# A nanobody against a polymerase beta nucleotidyltransferase domain-containing protein

The starting design is a 121-residue nanobody (VHH) that lies across helices and loops of its target, a polymerase beta nucleotidyltransferase domain-containing protein from Betaproteobacteria. All structures and changes in binding described here are computed predictions, with no measurement to confirm them.

Target sequence: MINLDLLNELRRQIEILPIKTAYIFGSYATGTQTSDRDIDLLVITDDLSKIGAKAAFKPLGRKLNIKIDVLAISSAEFAAIDQTKEGFWSAVLKNAIPIKTE

Starting design: QVQLQESGGGLVQPGGSLRLSCAASGFDSSALADSWVRQAPGEGREWVSSIRFKDGITYYADSVKGRFTIARDNVKNTLYLLMDSLKSDDTAVYYCARTVRRRGRSRPIYWGQGTQVTVSS

The two are predicted to dock like this:
Amino acid sequence: MINLDLLNELRRQIEILPIKTAYIFGSYATGTQTSDRDIDLLVITDDLSKIGAKAAFKPLGRKLNIKIDVLAISSAEFAAIDQTKEGFWSAVLKNAIPIKTE
Amino acid sequence: QVQLQESGGGLVQPGGSLRLSCAASGFDSSALADSWVRQAPGEGREWVSSIRFKDGITYYADSVKGRFTIARDNVKNTLYLLMDSLKSDDTAVYYCARTVRRRGRSRPIYWGQGTQVTVSS
Repeated sequence: MINLDLLNELRRQIEILPIKTAYIFGSYATGTQTSDRDIDLLVITDDLSKIGAKAAFKPLGRKLNIKIDVLAISSAEFAAIDQTKEGFWSAVLKNAIPIKTE
Repeated sequence: QVQLQESGGGLVQPGGSLRLSCAASGFDSSALADSWVRQAPGEGREWVSSIRFKDGITYYADSVKGRFTIARDNVKNTLYLLMDSLKSDDTAVYYCARTVRRRGRSRPIYWGQGTQVTVSS
């Protein structure tokens, strides 16, 4: 389903950044990606701004010639998500794949 | 327990250079990377650069690549950021951070207190 080289590059980037955790979601997580190399990341951070977290993945996107779309939320926002309500967050989290670091 | 302390900030003219230092006290065999993060007035924190302990590989944000150099002296347990060709956009408080190996569900991140860099004519 997911390209292993891409997953390894994401792990490396996440390991060196001051963020706590990240997930792959969207079409890559469900195996329904169509044509462009667009990947959706959910980033949980209390230490970077939402704009800063998005910017932190731009060098990797350029290196791999892909678009990395980052949705960044705080730990408090993540904890407040009601997964039982049908909608955006239930769709994001249903098949989300945790990016595990050392 | 690791404690981090930045130094070397100051006032500099555009085009100038500065060297920031981040002294670490305490030993931490679980360290994975050291980073610089900055926060400009009225803005959120922006990742600047990182260096990986394992192999010394360096990473840079697009905004600083080619102008800034991260380096680490393992003997002195000190992280550096050499900043060249400074622009007004580089004005910020600069923080160092250390990411460590995950323990259970948590990955601790240690932060310094910050040092002010001001680029102004």

Numbering runs sequentially along each chain and follows no antibody scheme. Residues belong to the nanobody unless marked as the target's.

Target Ile16 sits among Ala33, Trp47, Ser50, Arg52 and Tyr59, its backbone hydrogen-bonded by Ser35 and Ser50. From CDR3, Arg107 reaches the backbone on either side of it, Ile109 rests on target Pro18 and Ile19, and Arg101 and Arg102 meet the target's C-terminus. The framework takes part too: Val37, Arg45 and Trp111 cover the target loop from Asp47 to Ser49, and Asp62 pairs with target Arg62. Each step mutates the template, meaning the best design so far.

## Step 1: L32F and I109L

Together, L32F and I109L are predicted to weaken binding greatly. Leu32 in CDR1 only grazes target Glu102, whereas Ile109 lies against target Pro18 and Ile19. The variant cannot be placed reliably on the target, so the new ring and the shifted branch cannot be judged separately. Neither is kept.

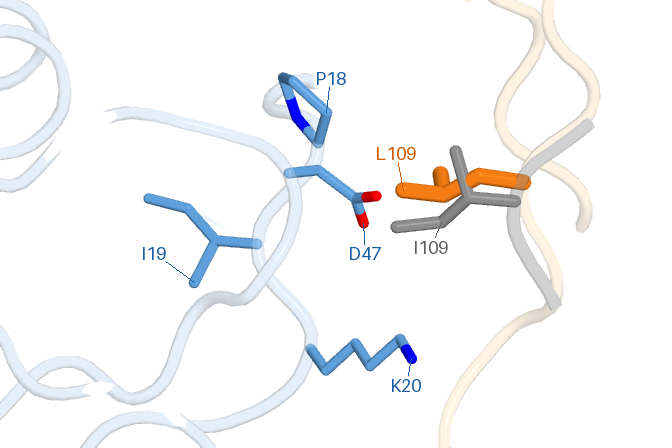
I109L beside target Pro18, Ile19, Lys20 and Asp47, with the old side chain gray, the new one orange and target residues blue. Only one of the repeated predictions is pictured each time, with dashes for its possible hydrogen bonds; the text follows the consensus of the predictions, so the two can differ.

## Step 2: R107K

R107K leaves predicted binding about the same, and the template stands. Arginine donates hydrogen bonds to the backbone of target Ile14, Glu15, Leu17 and Ile19, and lysine retains all but the last. A target helix ends here, and the free carbonyls at such an end generally suit either cation. Elsewhere, Arg52 gains a salt bridge to target Glu15 and Trp47 reaches target Leu48, while Arg102 loses its backbone bond to target Glu102.

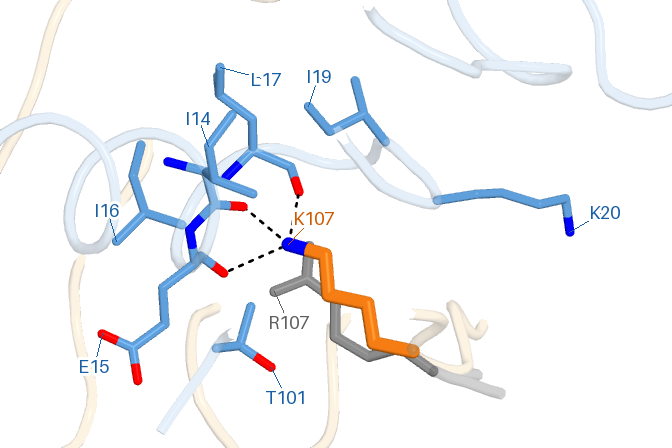
R107K with target Ile14, Glu15, Leu17 and Ile19.

## Step 3: S50L and Y59F

The CDR2 pair S50L and Y59F comes out far behind in the prediction and is dropped. Both original residues touch target Ile16, and both mutations remove a hydroxyl. Leucine also adds bulk where serine bonds to the target backbone. That may be the trouble, but no dependable model of the complex emerges to show it.

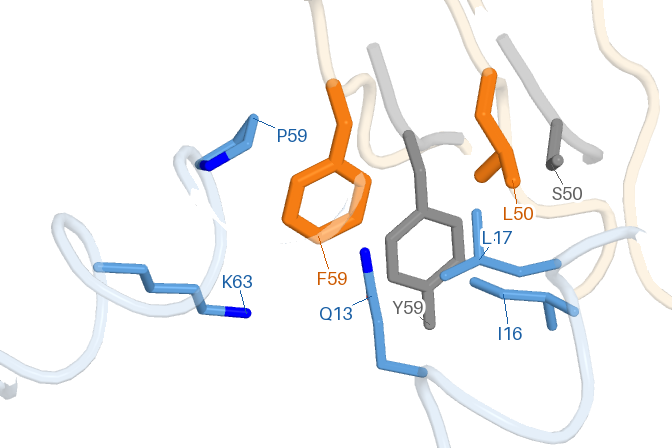
S50L and Y59F with target Gln13, Ile16, Leu17 and Pro59.

## Step 4: R107K and I109L

Combining R107K with I109L is predicted to weaken binding, so the starting design remains the template. Leu109 keeps target Pro18 but trades target Ile19 for Asp47, and Lys107 has no lasting hold on the backbone. Ser35, Ser50 and Trp47 also lose interactions with target Ile16. Since R107K alone is neutral, suspicion falls on leucine's shape, by itself or alongside the lysine.

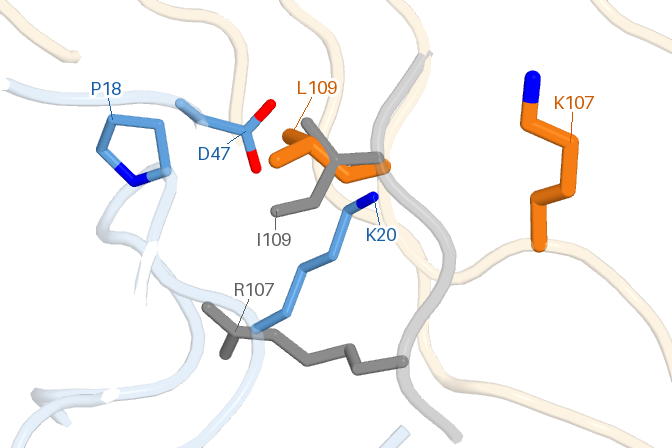
R107K and I109L near target Pro18, Lys20 and Asp47, with the old binder laid onto the new pose.

## Step 5: I57S and R107K

With I57S and R107K, the design comes out ahead in the prediction and becomes the template. The contact changes of step 2 recur, now joined by a salt bridge from Asp55 to target Arg12. Neither Ile57 nor Ser57 steadily touches the target. Because the lysine alone brings no gain, serine probably helps indirectly, perhaps by letting CDR2 settle with Asp55 closer to its partner.

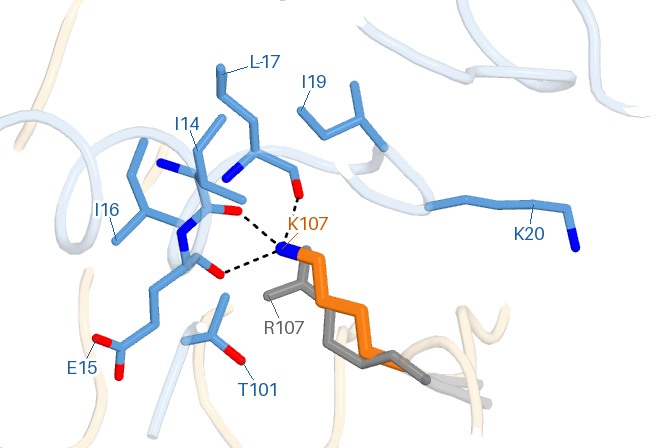
R107K against the target stretch from Ile14 to Lys20.

## Step 6: R52D

The charge reversal R52D is predicted to weaken binding and is not kept. Arg52 sits close to the like charge of target Arg12, but it also packs against that residue and target Ile16, and pairs with target Glu15. Aspartate retains only the Ile16 contact. Relieving the repulsion apparently does not repay the lost salt bridge and reach.

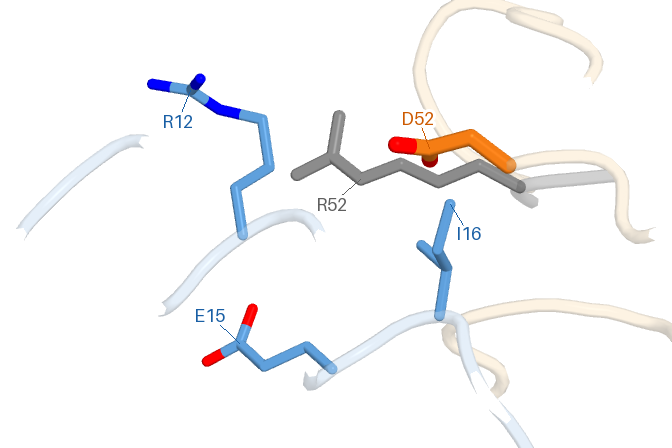
R52D among target Arg12, Glu15 and Ile16.

## Step 7: S50F and K107H

S50F with K107H falls far behind the template in the prediction. Both mutations replace side chains that hydrogen-bond to the target backbone between Ile14 and Leu17. Phenylalanine cannot make such a bond, and histidine is shorter than lysine and mostly uncharged. With the variant's placement uncertain, either could be responsible.

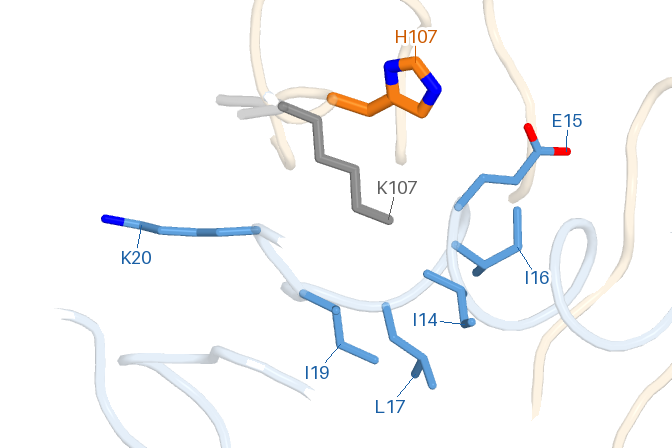
K107H with target Ile14, Glu15, Leu17 and Ile19.

## Step 8: L32I and R52K

L32I and R52K are predicted to weaken binding sharply, and both are discarded. Ile32 touches target Glu15 as leucine does in this template, and Lys52 preserves the contacts with target Glu15 and Ile16. However, target Arg12 loses its packing with position 52 and its bridge to Asp55, and Ser106 leaves target Lys20. Arginine may help organize this patch, though these changes hardly explain so large a drop.

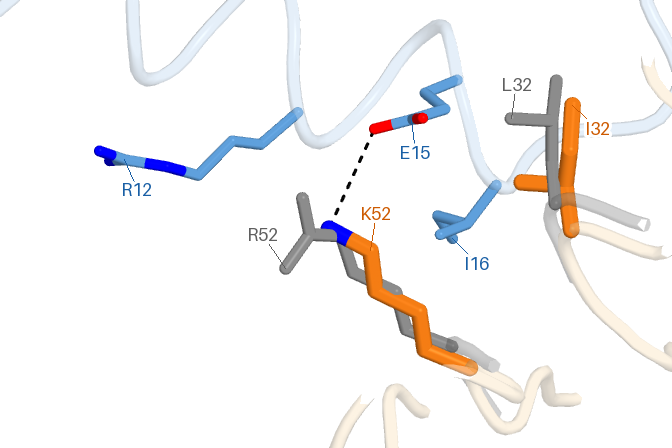
L32I and R52K with target Arg12, Glu15 and Ile16.

## Step 9: S106G

S106G in CDR3 comes out level in the prediction and is not adopted. Glycine gives up serine's contact with target Lys20, while Lys107 gains a hydrogen bond to the backbone of target Ile19. Either the changes offset each other or neither matters much.

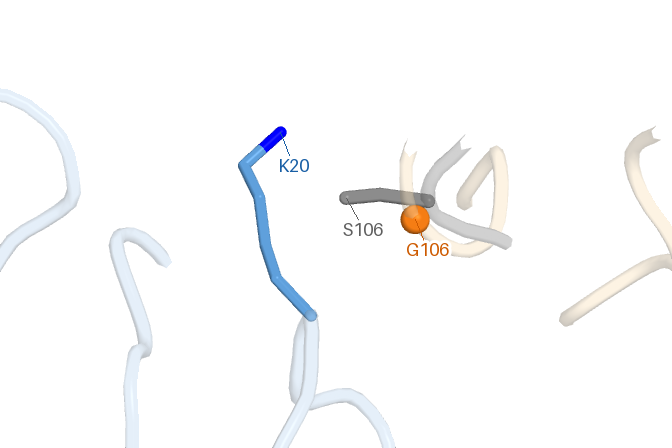
S106G beside target Lys20.

## Step 10: Y59N and S106G

Pairing Y59N with S106G puts the design far behind the template in the prediction. Gly106 again lets go of target Lys20, while Asn59 still touches target Ile16 and adds a hydrogen bond to target Gln13. As S106G alone is neutral, Y59N is the likelier cause. A small amide presumably covers the hydrophobic isoleucine less well than a ring does.

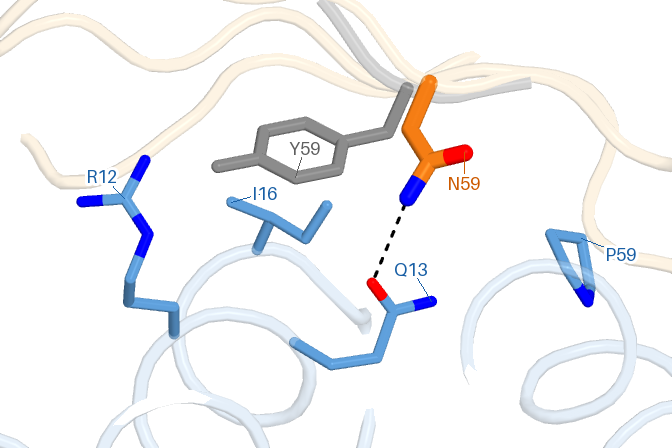
Y59N with target Arg12, Gln13, Ile16 and Pro59.

## Step 11: R105G

R105G is predicted to strengthen binding and joins the template. Position 105 makes no consistent target contact before or after, but its CDR3 neighbours shift: Lys107 exchanges the backbone of target Glu15 for that of Ile19, and Ser106 leaves target Lys20. Glycine may ease the loop's turn or reduce charge crowding in an arginine-rich segment, though the contacts do not settle this.

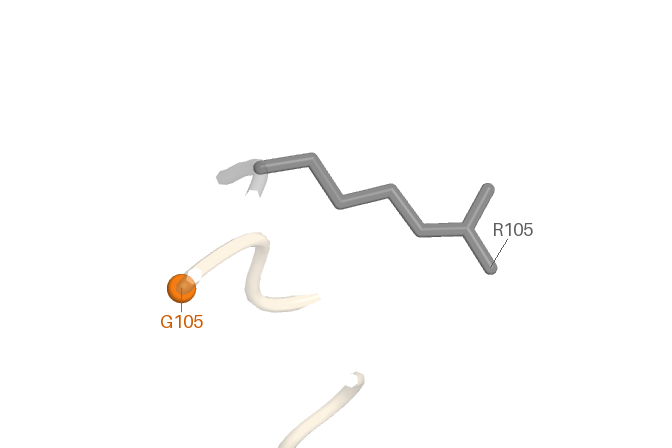
R105G with the old binder laid onto the new pose and no target residue near enough to draw.

## Step 12: P108S

P108S comes out ahead in the prediction and is carried forward. Neither proline nor serine engages the target steadily, and elsewhere Trp47 loses target Pro18 and Arg101 loses a salt bridge to target Glu15. The contacts therefore do not explain the gain. Possibly a freer backbone helps Lys107 and Ile109 sit well on either side.

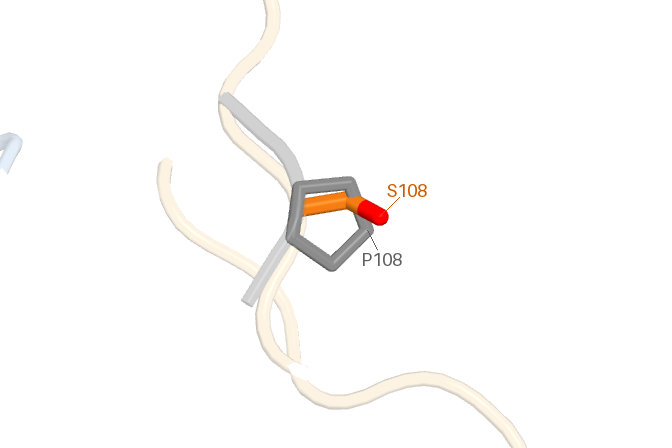
P108S, with no target residue within drawing range.

## Step 13: Y59L

Predicted binding is essentially unchanged by Y59L, so tyrosine stays. Leucine keeps target Ile16 and exchanges target Arg12 for Pro59 and Leu60. Ser35 and Trp47 gain packing, but hydrogen bonds from Ser35 to target Ile16 and from Lys107 to target Ile14 disappear. Set beside the asparagine result, this suggests that hydrophobic bulk matters more here than aromaticity.

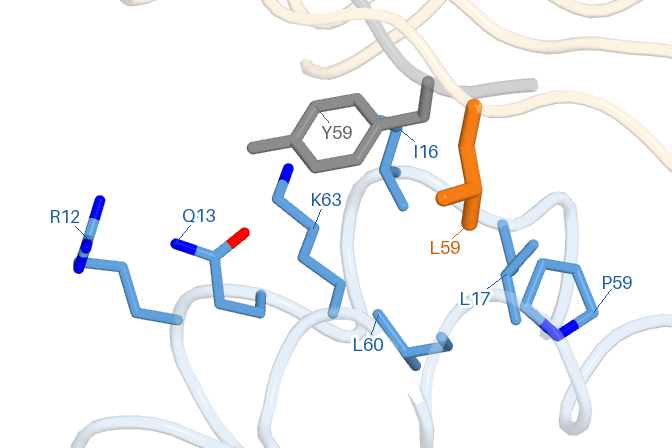
Y59L with target Arg12, Ile16, Pro59 and Leu60.

## Step 14: L32Y

L32Y roughly ties with the template in the prediction and is left out. Tyrosine maintains leucine's contact with target Glu15 and extends to pack against and hydrogen-bond with target Thr101. A bond near the end of a chain, probably in competition with water, may be worth little.

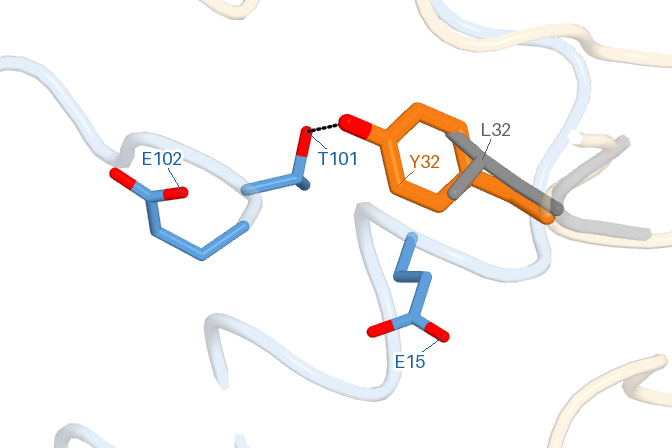
L32Y with target Glu15, Thr101 and Glu102.

## Step 15: S50Y

On its own, S50Y is predicted to weaken binding severely, and serine is retained. Ser50 fits against target Ile16 while bonding to its backbone, and the tyrosine variant finds no convincing arrangement on the target. The likely reading is that there is too little room for a ring.

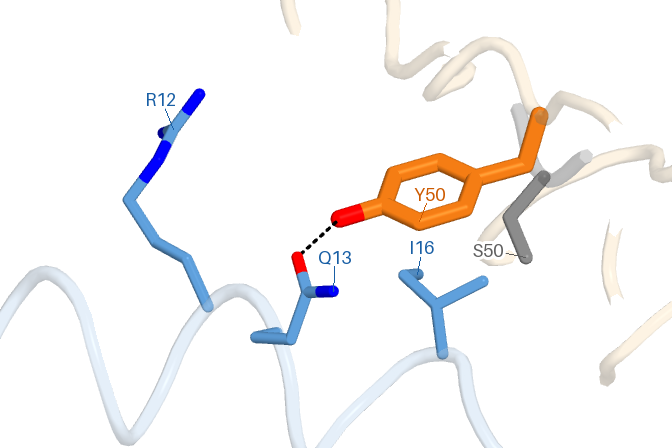
S50Y with target Arg12, Gln13 and Ile16.

## Step 16: L32N and D55G

L32N plus D55G lands far behind the template in the prediction. Asn32 only brushes target Glu15, where leucine packs, and Gly55 cannot form the salt bridge to target Arg12. Tyr59 also loses that arginine, although Arg52 gains a bond to its backbone. The missing charge pair is a plausible cause, but neither mutation is tested alone.

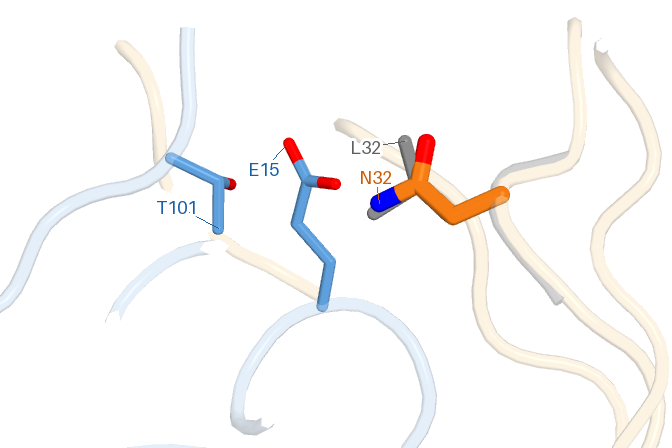
L32N near target Glu15 and Thr101.

## Step 17: L32R

L32R makes no appreciable difference to predicted binding, and the template keeps leucine. Arginine leaves target Glu15 to hydrogen-bond with the backbone of target Glu102, as Arg101 now does too. As with tyrosine, reaching the target's tail seems to bring no net benefit.

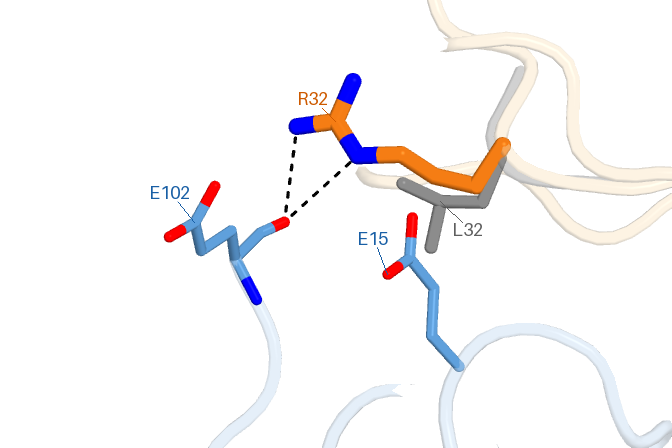
L32R with target Glu15 and Glu102.

## Step 18: S50F and T99Y

S50F and T99Y together are predicted to weaken binding greatly and are set aside. Ser50 holds target Ile16, while Thr99 in CDR3 lightly touches target Glu15, Leu17 and Pro18. The variant yields no trustworthy binding geometry. Crowding at position 50 would fit the earlier steps, but the effect of Tyr99 remains unknown.

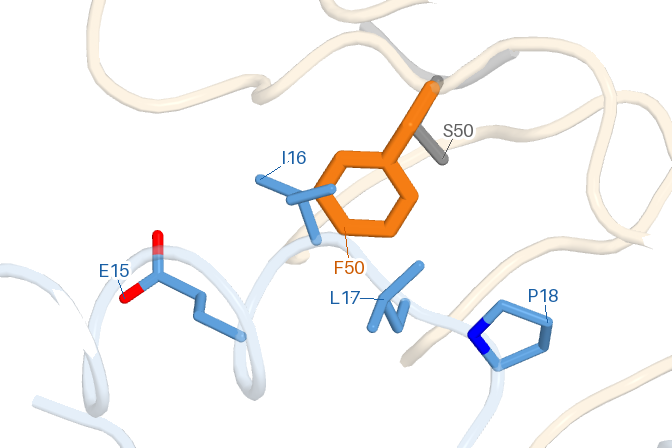
S50F near target Glu15 to Pro18, with the variant laid onto the earlier design's pose.

## Step 19: S50Y and Y59M

S50Y with Y59M comes out far behind in the prediction, leaving the template unchanged. Tyr50 lies on target Ile16 and Leu17 and bonds to target Gln13, while Met59 abandons target Arg12 and Ile16 for Pro59, Leu60 and Lys63. Trp47 and Lys107 add contacts too, but the backbone of target Ile16 loses its bonds from positions 35 and 50. The new contacts apparently cannot replace the close fit that serine allows.

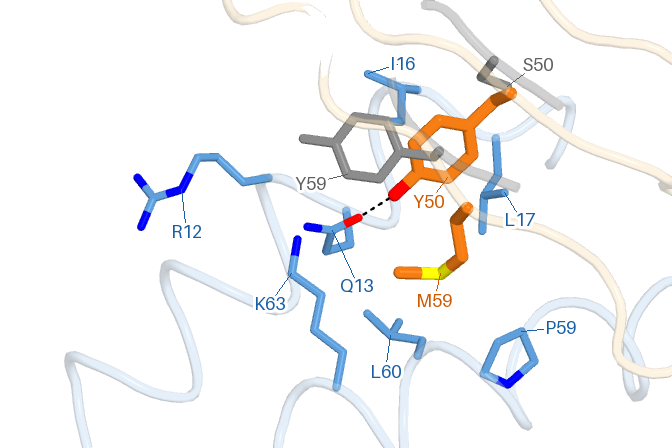
S50Y and Y59M with target Gln13, Ile16, Leu17, Pro59, Leu60 and Lys63.

## The resulting design: I57S, R105G, R107K and P108S

The best design is the template from step 12. It comes out far ahead of the start in the prediction, and its interface is modelled with confidence.

Final design: QVQLQESGGGLVQPGGSLRLSCAASGFDSSALADSWVRQAPGEGREWVSSIRFKDGSTYYADSVKGRFTIARDNVKNTLYLLMDSLKSDDTAVYYCARTVRRRGGSKSIYWGQGTQVTVSS

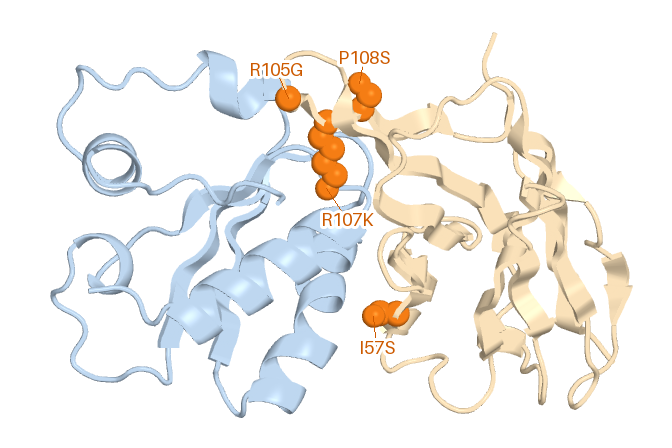
The whole final complex, with the target pale blue, the binder pale orange and the side chains that differ from the start as orange spheres.

## What this target wants from a binder

The predictions favor a close fit around target Ile16, with small hydroxyl side chains at 35 and 50 bonding to its backbone and a sizeable hydrophobic residue, tyrosine or leucine, at 59. Beside that site, they favor Arg52 facing target Glu15, Asp55 facing target Arg12, and lysine or arginine at 107 against the end of the target helix. Ile109 covers target Pro18 to Lys20. Val37, Arg45, Trp47, Asp62 and Trp111 supply the framework contacts, although no mutation tests them.

The predicted gains accompany serine or glycine at 57, 105 and 108, all without steady target contacts, so positions next to the contacting residues deserve attention. Position 32 accepts leucine, tyrosine or arginine about equally.

Above all, the predictions argue against bulk at 50. They also disfavor an acid at 52 and, on the less direct evidence of paired mutations, asparagine at 59, leucine at 109 and loss of the Asp55 salt bridge.